# Reshaping a nanobody interface with L-xylulose reductase

The target was L-xylulose reductase.

Target sequence: MELGLAGRRALVTGAGKGIGRSTVQALHAAGARVVAVSRTQADLDSLVRETQCPGIEPVCVDLGNWEATEKVLSSVGPVDFLVNNAGMALLQPFLEVTKEAFDTSFDVNLRAVMQVSQIIARGLIARGAAGAIVNVSSQASQRAVTNHSVYCSTKGALDMLTKVMALELGPHKIRVNAVNPTVVMTPMGQANWSDPHKAKAMLDRIPLGRFAEVENVVDTILFLLSDRSNMTTGATVPVDGGFLAT

Starting nanobody, numbered sequentially along the chain: QVQLQESGGGLVQAGGSLRLSCAASGRTVRDLHMGWFRQAPGKEREFVATIIAKVRVTYYTDSVKGRFTISRDNAKNTVYLQMNSLKPDDTAVYYCAADDDYLVEFFGEEDYSYWGQGTQVTVSS

The predicted pose of the binder on its target:
């Protein structure tokens, strides 16, 4: 499927590992230039080395730091596509949630998304250019999970922020959508779900009978950035094998 | 640009205690996810414990819960692993690991970008 991403420029946060890293690689393979944002310099270095291409521009910044983010990202130049993938999950029983864990989770999972999106959207509007934003949310935005009260809250808020951004940015030809993956079979996911009894209990709730692969999420992200989804905005798109339908 | 140096390994009898230290340079341990992994002879490296950046949230593998405690001393820029009630099965090279990105899961070695060289812990019966 031709997505028409070649020659366009994308910015991806959380680009050092996992879905973010694979998204950078997929965008680059599709001919896009990519600004890869991570706070981990070593991950950015390995990413640039693996692609051996001038099409990936590494940017090392802590997105939890408002002033540093504003300074660095205001100067990256024109960007057509944004993937907000940076996020964290601090797991605590509800009665043991600390102020620091709450604040840090919201700074990264929600406030950073708002700030980076403002920077990119303002640049698009100033140039009169169309664009697309994808927010990496979670099935946890809509399904409660034990010990995830803060994480679920941040992702629920992110789904609503996605809708408001779509409403306000649509007049400027900027589409905004979320992807809501379930358990993704990263190496960590494989270790966490290696117990056949626990895996079976979860898989029985998934109509397609398997956990998602990173590439499943990446493919949906690229589709939502592309003009092939040009009438899709404000959507929260599950990549969960049907989990949320049950 | 983060450099990690483990210390405190050694030989100890079963039931004894040992404290490992991981001194960091280049970055503040407060802003890093810091973890301990171990590798027994002939086995794969496995997760032991982690302490999360900026907050006092910790995670442990099941086999060490209640016996090991991870802690952070920001003034000394050092992370500790206090190991109590040691068993011969705890014999391994212990590695300090760090990462400064925002992670959803903290249990795989691929989640950590910076590594120390390891310190040997040997528990005799």
């Amino acid at each position: 499927m031709e997505l028409g991403l070649a020659g366009r420029r994308a910015l991806v946060t959380g680009a050092g590992k996992g879905i973010g890293r694979s998204t950078v690689q997929a965008l680059h393979a599709a001919g896009a230039r990519v600004v890869a944002v991570s706070r981990t310099q070593a991950d950015l270095d390995s990413l640039v080395r693996e692609t051996q291409c001038p099409g990936i521009e590494p940017v090392c910044v802590d997105l939890g730091n408002w002033e540093a983010t504003e300074k660095v990202l205001s100067s990256v130049g024109p960007v057509d596509f944004l993937v907000n993938n940076a996020g964290m999950a601090l797991l605590q029983p509800f009665l043991e949630v600390t102020k620091e864990a709450f604040d840090t989770s919201f700074d990264v999972n929600l406030r950073a998304v708002m700030q980076v999106s403002q920077i990119i959207a303002r640049g698009l509007i100033a140039r009169g250019a169309a664009g697309a934003i994808v927010n990496v949310s979670s099935q946890a935005s809509q399904r409660a999970v034990t010990n995830h009260s803060v994480y679920c809250s941040t992702k629920g808020a992110l789904d609503m922020l996605t809708k408001v951004m779509a409403l306000e940015l649509g007049p400027h030809k900027i589409r905004v959508n979320a992807v809501n993956p379930t358990v993704v079979m990263t190496p960590m996911g494989q270790a966490n779900w290696s117990d056949p009894h626990k895996a079976k209990a979860m898989l029985d709730r998934i109509p397609l009978g398997r956990f998602a692969e990173v590439e499943n999420v990446v493919d949906t992200i690229l589709f939502l950035l592309s003009d092939r989804s040009n009438m899709t905005t404000g959507a929260t798109v599950p990549v969960d094998g049907g989990f949320l339908a049950t | 640009q983060v450099q990690l140096q483990e210390s405190g390994g050694g030989l100890v009898q079963a039931g004894g205690s040992l404290r490992l230290s991981c001194a960091a340079s280049g970055r503040t341990v407060r802003d890093l996810h810091m973890g301990w992994f171990r590798q027994a002879p002939g086995k794969e490296r496995e997760f032991v414990a982690t302490i999360i950046a900026k907050v006092r949230v910790t995670y442990y593998t099941d086999s060490v819960k209640g016996r090991f405690t991870i802690s952070r001393d920001n003034a000394k820029n050092t992370v500790y692993l206090q190991m109590n009630s040691l068993k011969p099965d705890d014999t391994a090279v212990y590695y300090c690991a760090a990462d400064d990105d925002y992670l959803v899961e903290f249990f795989g070695e691929e989640d950590y970008s910076y590594w120390g060289q390891g310190t040997q812990v040997t528990v005799s019966s």

All structures and effects on binding described here were computed, and none was tested by experiment.

## The middle of CDR3 and the CDR2 flank

The first variant changed the nanobody's tyrosine 102 to valine. This CDR3 tyrosine had rested against target Arg39, Met88 and Val108 and hydrogen-bonded to Arg39, Asp62 and the Gly64 backbone. The result was a predicted loss, so the starting design stayed. The variant could not be placed reliably on the target, but valine presumably lacked the reach and the hydroxyl those contacts required.

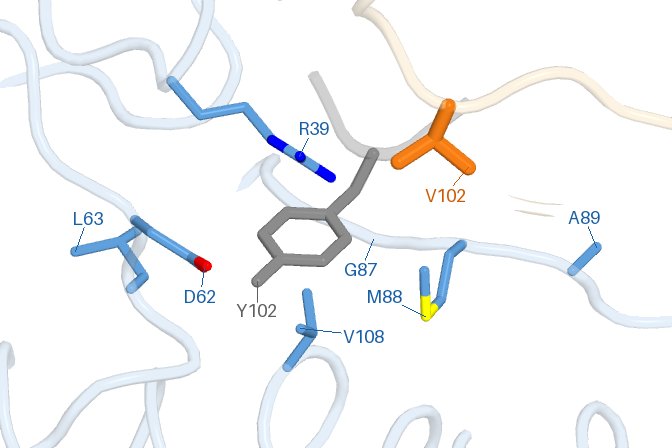
Tyrosine 102 to valine, with the old side chain gray, the new one orange, and target residues including Arg39, Asp62 and Met88 blue. Each close-up shows one of several predicted models, with close polar atoms joined by dashes; only those that persist from model to model count as bonds in the text.

Next, tyrosine 59 to arginine in CDR2 was paired with leucine 103 to valine in CDR3. Tyr59 had packed against target Leu91 and bonded to its backbone, while Leu103 only grazed target Gly87, Met88 and Ala89. The pair was inferior by the score and was dropped. With no dependable model of the complex, neither substitution could be singled out.

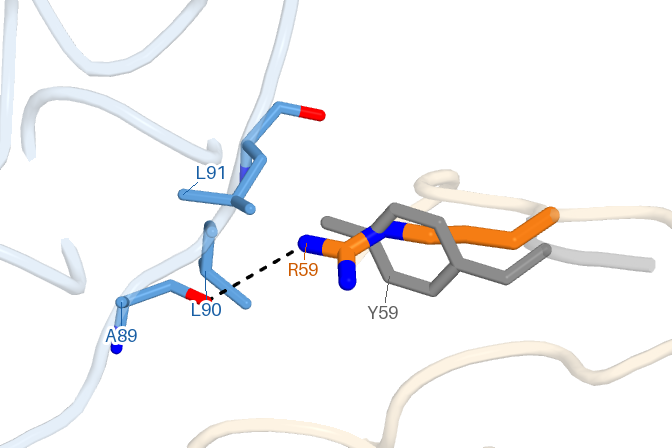
Tyrosine 59 to arginine beside target Ala89, Leu90 and Leu91.

Another variant combined lysine 54 to arginine in CDR2 with valine 104 to glutamate in CDR3. Lys54 had formed a salt bridge with target Asp62 near the like-charged Arg39, and Val104 had lightly brushed target Gly87 and Ala89. This brought a large predicted gain and became the running best.

Glu104 lay against target Gly87, Met88, Ala89 and Tyr151, with a hydrogen bond to Tyr151 and a salt bridge to Lys155. Arg54 only skimmed target Arg39. A carboxylate reaching both a hydroxyl and a positive charge seemed the likelier source of the gain, although the substitutions were not tested separately.

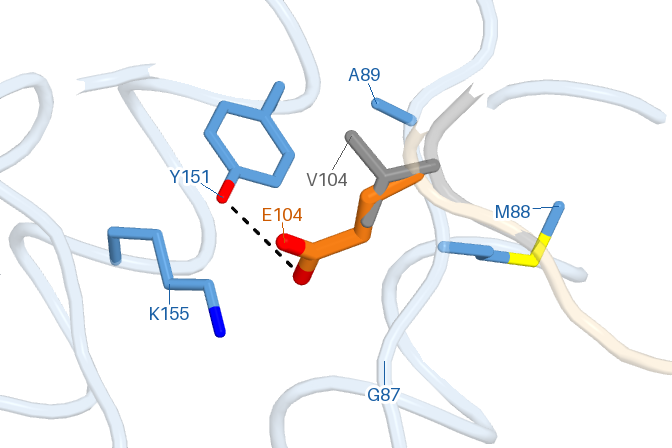
Valine 104 to glutamate among target Gly87, Met88, Ala89, Tyr151 and Lys155.

Tyrosine 102 to valine was then tried in this background, where the ring touched target Arg39, Asp62, Met88 and Val108 and its hydroxyl bonded to Asp62. It was predicted to destabilize the complex greatly. Valine kept much of the packing but lost Asp62, and the nanobody's Glu104 lost its salt bridge. New polar contacts from nanobody Asp31 and Asp101 did not compensate, suggesting that the tyrosine both anchored the loop and positioned its neighbors.

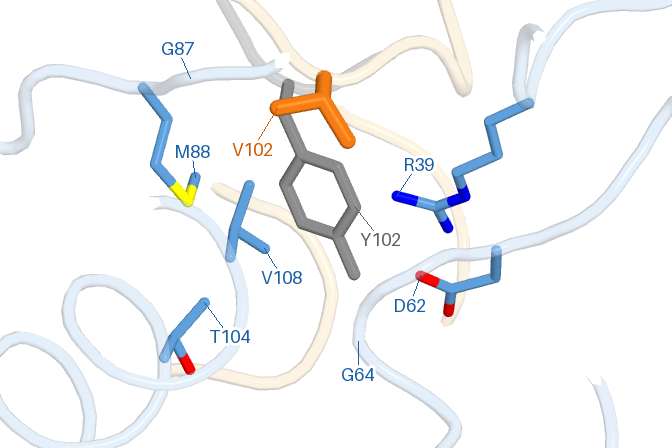
Tyrosine 102 to valine with target Arg39, Asp62, Met88 and Val108.

## The margins of the interface

Tyrosine 112 to phenylalanine removed the hydroxyl from a CDR3 residue that had only faint contact with target Lys17. It was computed to be unfavorable and was not kept. Phe112 was equally peripheral, but neighboring Ser113 lost its hydrogen bond to Lys17, so the cost may have been indirect.

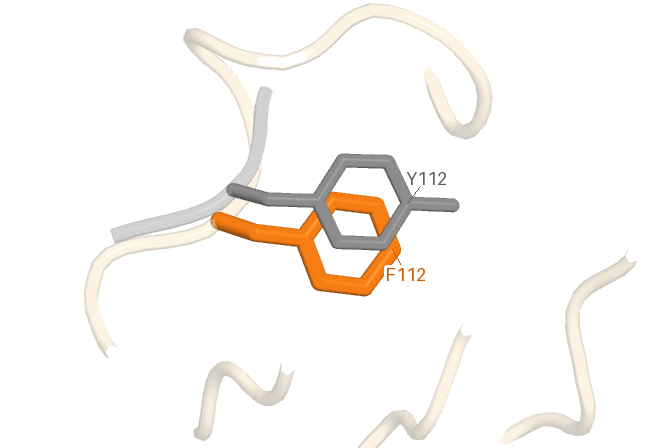
Tyrosine 112 to phenylalanine, with no target residue near enough to draw.

Tyrosine 59 to arginine was next made alone, replacing the CDR2 ring that lay on target Leu91 and bonded to its backbone. The variant was inferior to the running best by the score. Arginine hardly touched Leu91, and new contacts from nanobody Arg30 and Arg54 to target Glu100 did not make up the difference. A flexible, charged side chain was probably a poor partner for that leucine.

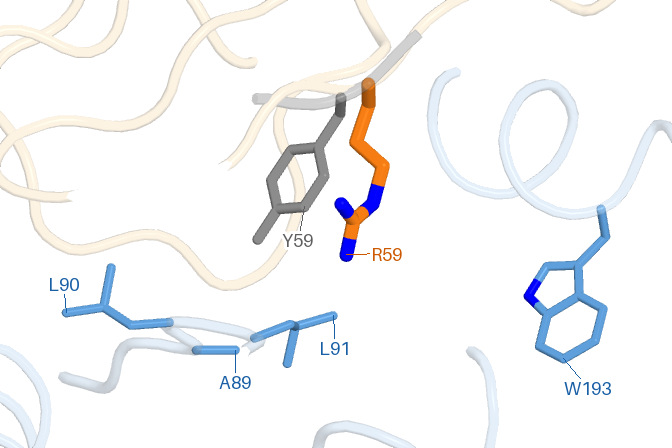
Tyrosine 59 to arginine near target Leu90, Leu91 and Trp193.

Glutamate 105 to asparagine altered a CDR3 residue with no consistent target contact in the running best. A predicted gain followed, and the substitution was carried forward. Asn105 settled against target Met188, whose nonpolar side chain may have accepted a neutral neighbor more readily than a charged one.

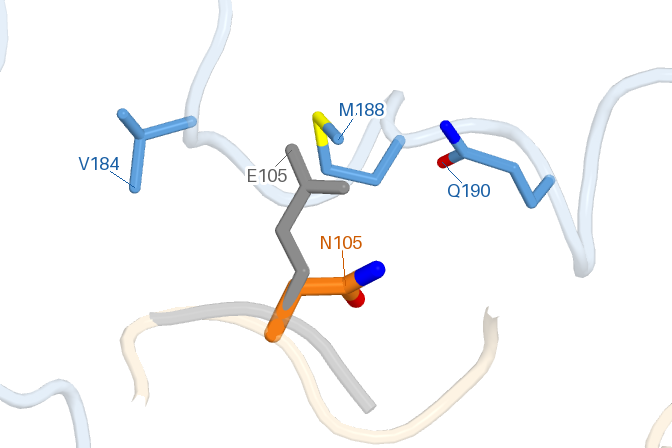
Glutamate 105 to asparagine with target Val184, Met188 and Gln190.

In CDR2, alanine 53 to glycine trimmed a residue that made no lasting contact with the target. The prediction was essentially unchanged, and alanine stayed. Glycine did not engage the target either, and extra packing of nanobody Val55 against target Leu90 and Ala101 brought no evident benefit.

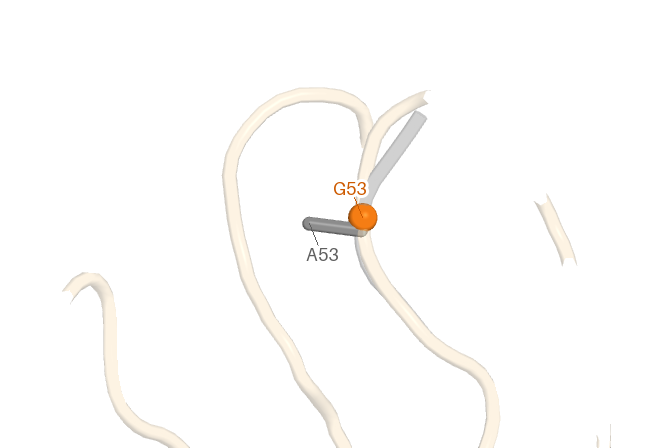
Alanine 53 to glycine, with no target residue within drawing distance.

## CDR3 along the target's Arg39 and Met88 loops

Aspartate 100 to serine changed a CDR3 residue that had bonded through its backbone to target Arg39, while touching and hydrogen-bonding to Thr40. The substitution was predicted to stabilize the complex and joined the running best. Serine kept both bonds and added one to the Arg39 backbone. On either side, nanobody Asp99 gained contacts with Thr40, and Asp101 with Arg39. A smaller, neutral residue amid three consecutive aspartates probably let this stretch fit more closely.

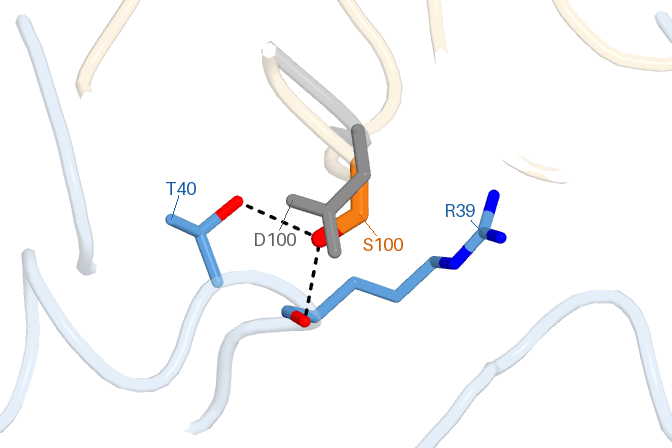
Aspartate 100 to serine against target Arg39 and Thr40.

The following variant carried tyrosine 59 to phenylalanine and glutamate 104 to aspartate. Tyr59 had bonded to the backbone of target Leu91, and Glu104 had reached target Tyr151 and Lys155. Together they were computed to be strongly unfavorable. Phe59 still lay against Leu91 but could not form the hydrogen bond. Asp104, one methylene shorter, lost both polar interactions and most of its packing. Insufficient reach was a plausible cause, though the missing hydroxyl could have contributed.

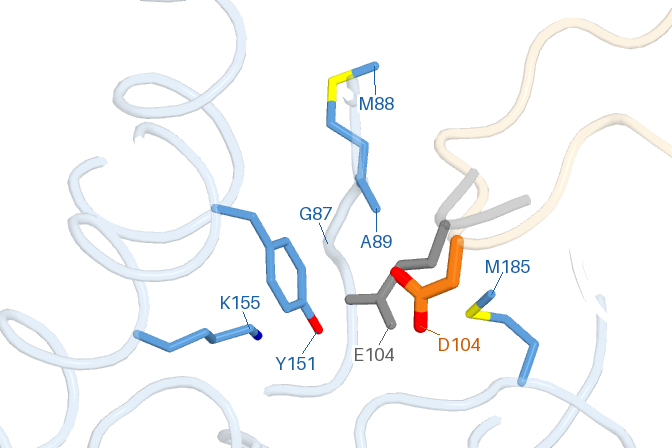
Glutamate 104 to aspartate with target Met88, Ala89, Tyr151 and Lys155.

Asparagine 105 to alanine shortened the side chain resting on target Met188. The variant was about level by the score, so asparagine remained. Alanine also touched Met188, which suggested that the earlier gain owed more to removing glutamate than to adding an amide.

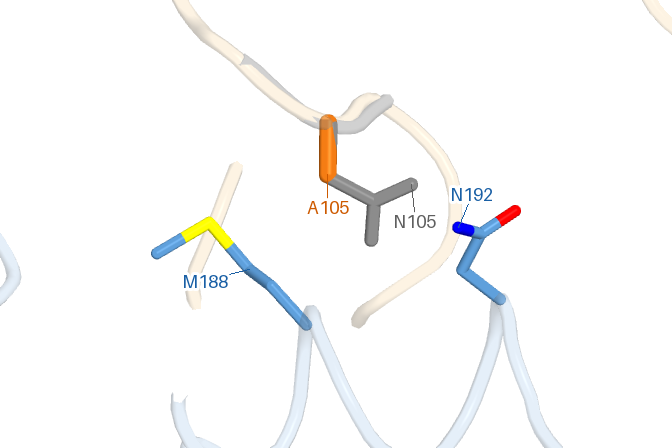
Asparagine 105 to alanine near target Met188 and Asn192.

At the end of CDR3, tyrosine 114 to leucine replaced a residue that covered target Thr40 and Ala42 and bonded to the Ala42 backbone. This gave a predicted loss. Leucine found no stable contact, and nanobody Asp99 and Ser100 lost some of their hold on the same target segment. The tyrosine appeared to support that whole patch.

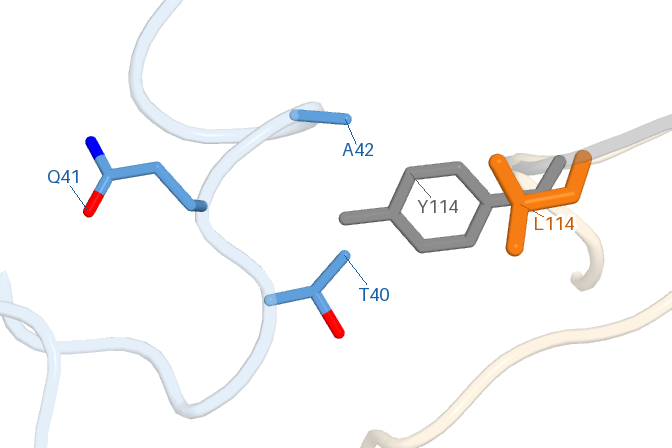
Tyrosine 114 to leucine beside target Thr40, Gln41 and Ala42.

Tyrosine 102 to isoleucine removed the ring that sat against target Met88 and Val108, along with its hydrogen bonds to Arg39 and Asp62. The variant was far inferior by the score. Isoleucine merely brushed target Gly87 and Met88, nanobody Leu103 lost its backbone bond to target Ala89, and Glu104 lost some packing. As with valine, a branched aliphatic side chain seemed unable to replace a long ring with a polar tip.

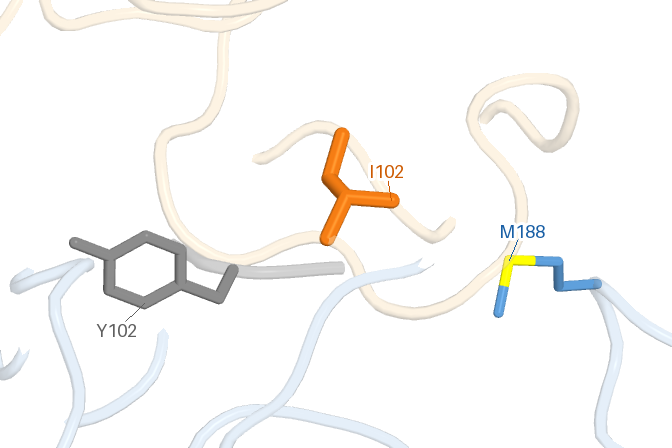
Tyrosine 102 to isoleucine, with the old binder laid onto the new pose and target Met188 drawn.

Leucine 103 to glutamine and aspartate 111 to tyrosine were made together in CDR3. Leu103 had leaned on target Lys17 and paired backbone to backbone with Ala89, while Asp111 only grazed target Lys17 and Met188. The computed effect was neutral, and neither was kept. Gln103 retained the Ala89 bond and added a backbone bond to target Gly87, while Tyr111 stayed marginal. Small losses elsewhere, including the bond from nanobody Tyr102 to target Arg39, may have offset the addition.

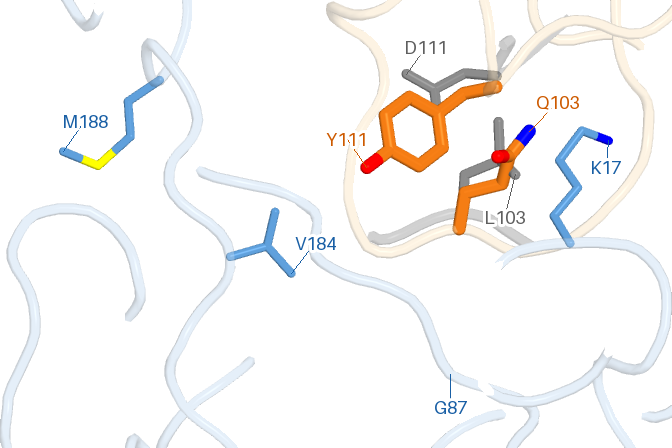
Leucine 103 to glutamine and aspartate 111 to tyrosine with target Lys17, Gly87 and Met188.

Aspartate 101 to tryptophan came with phenylalanine 107 to histidine, also in CDR3. Asp101 had bonded to target Ser38 and Thr40 and touched Arg39, whereas Phe107 scarcely reached target Asn192. The outcome was a large predicted loss. Trp101 met target Gly14 and kept its backbone bond to Thr40 but gave up Ser38 and Arg39, and nearby CDR3 residues lost packing. His107 remained peripheral. The bulky indole probably disturbed the loop, though its effect was not isolated.

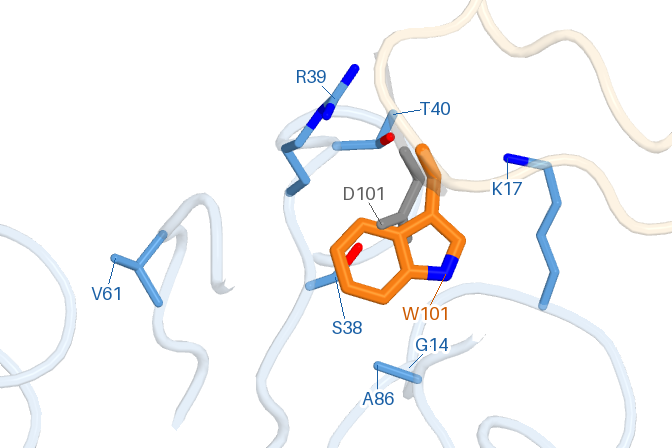
Aspartate 101 to tryptophan among target Gly14, Ser38, Arg39 and Thr40.

Aspartate 99 to glutamate was combined with leucine 103 to glutamine. Asp99 had formed a salt bridge with target Lys17 and bonded to Thr40, close to the like-charged Asp43, and Leu103 had contacted target Lys17 and Ala89. The pair was computed to be favorable and became the running best. Glu99 made the same contacts as aspartate, and Gln103 kept only the backbone bond. Nanobody Asp101 now packed against target Ser38 and was no longer close to Asp43. That repulsion had also eased in the earlier, neutral Gln103 variant, so the contacts did not clearly explain the gain.

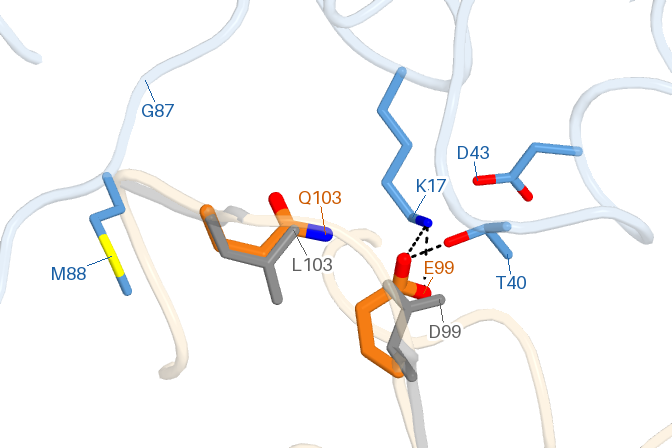
Aspartate 99 to glutamate and leucine 103 to glutamine with target Lys17, Thr40, Asp43 and Met88.

## The whole interface

The best design overall carried Arg54, Glu99, Ser100, Gln103, Glu104 and Asn105, and was far superior to the start by the score.

Final nanobody: QVQLQESGGGLVQAGGSLRLSCAASGRTVRDLHMGWFRQAPGKEREFVATIIARVRVTYYTDSVKGRFTISRDNAKNTVYLQMNSLKPDDTAVYYCAAESDYQENFFGEEDYSYWGQGTQVTVSS

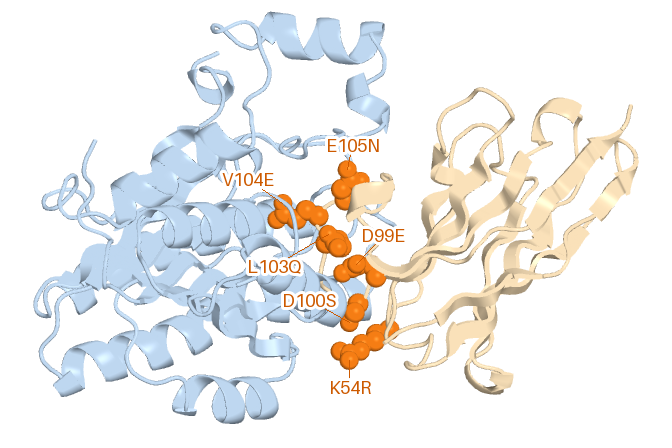
The final complex, with the target pale blue, the nanobody pale orange and side chains that differ from the start as orange spheres.

The predictions favored a binder whose CDR3 combined packing with well-placed polar groups. At its center, Tyr102 spanned target Arg39, Asp62, Met88 and Val108, and Glu104 supplied an acid long enough to reach target Tyr151 and Lys155. Along the target's Ser38 to Thr40 segment, they favored a small, neutral serine at nanobody position 100, flanked by an acid at 99 paired with target Lys17 and a compact aspartate at 101. Nanobody Tyr59 and Tyr114 held the edges, each with ring packing and a hydrogen bond to the target's backbone. At position 105, either neutral residue tried was acceptable.

The predictions argued against replacing these tyrosines with aliphatic or charged residues, and even against removing the hydroxyl of the peripheral Tyr112. Shortening the acid at 104 and adding bulk at 101 also looked best avoided, although each was seen only alongside a second substitution.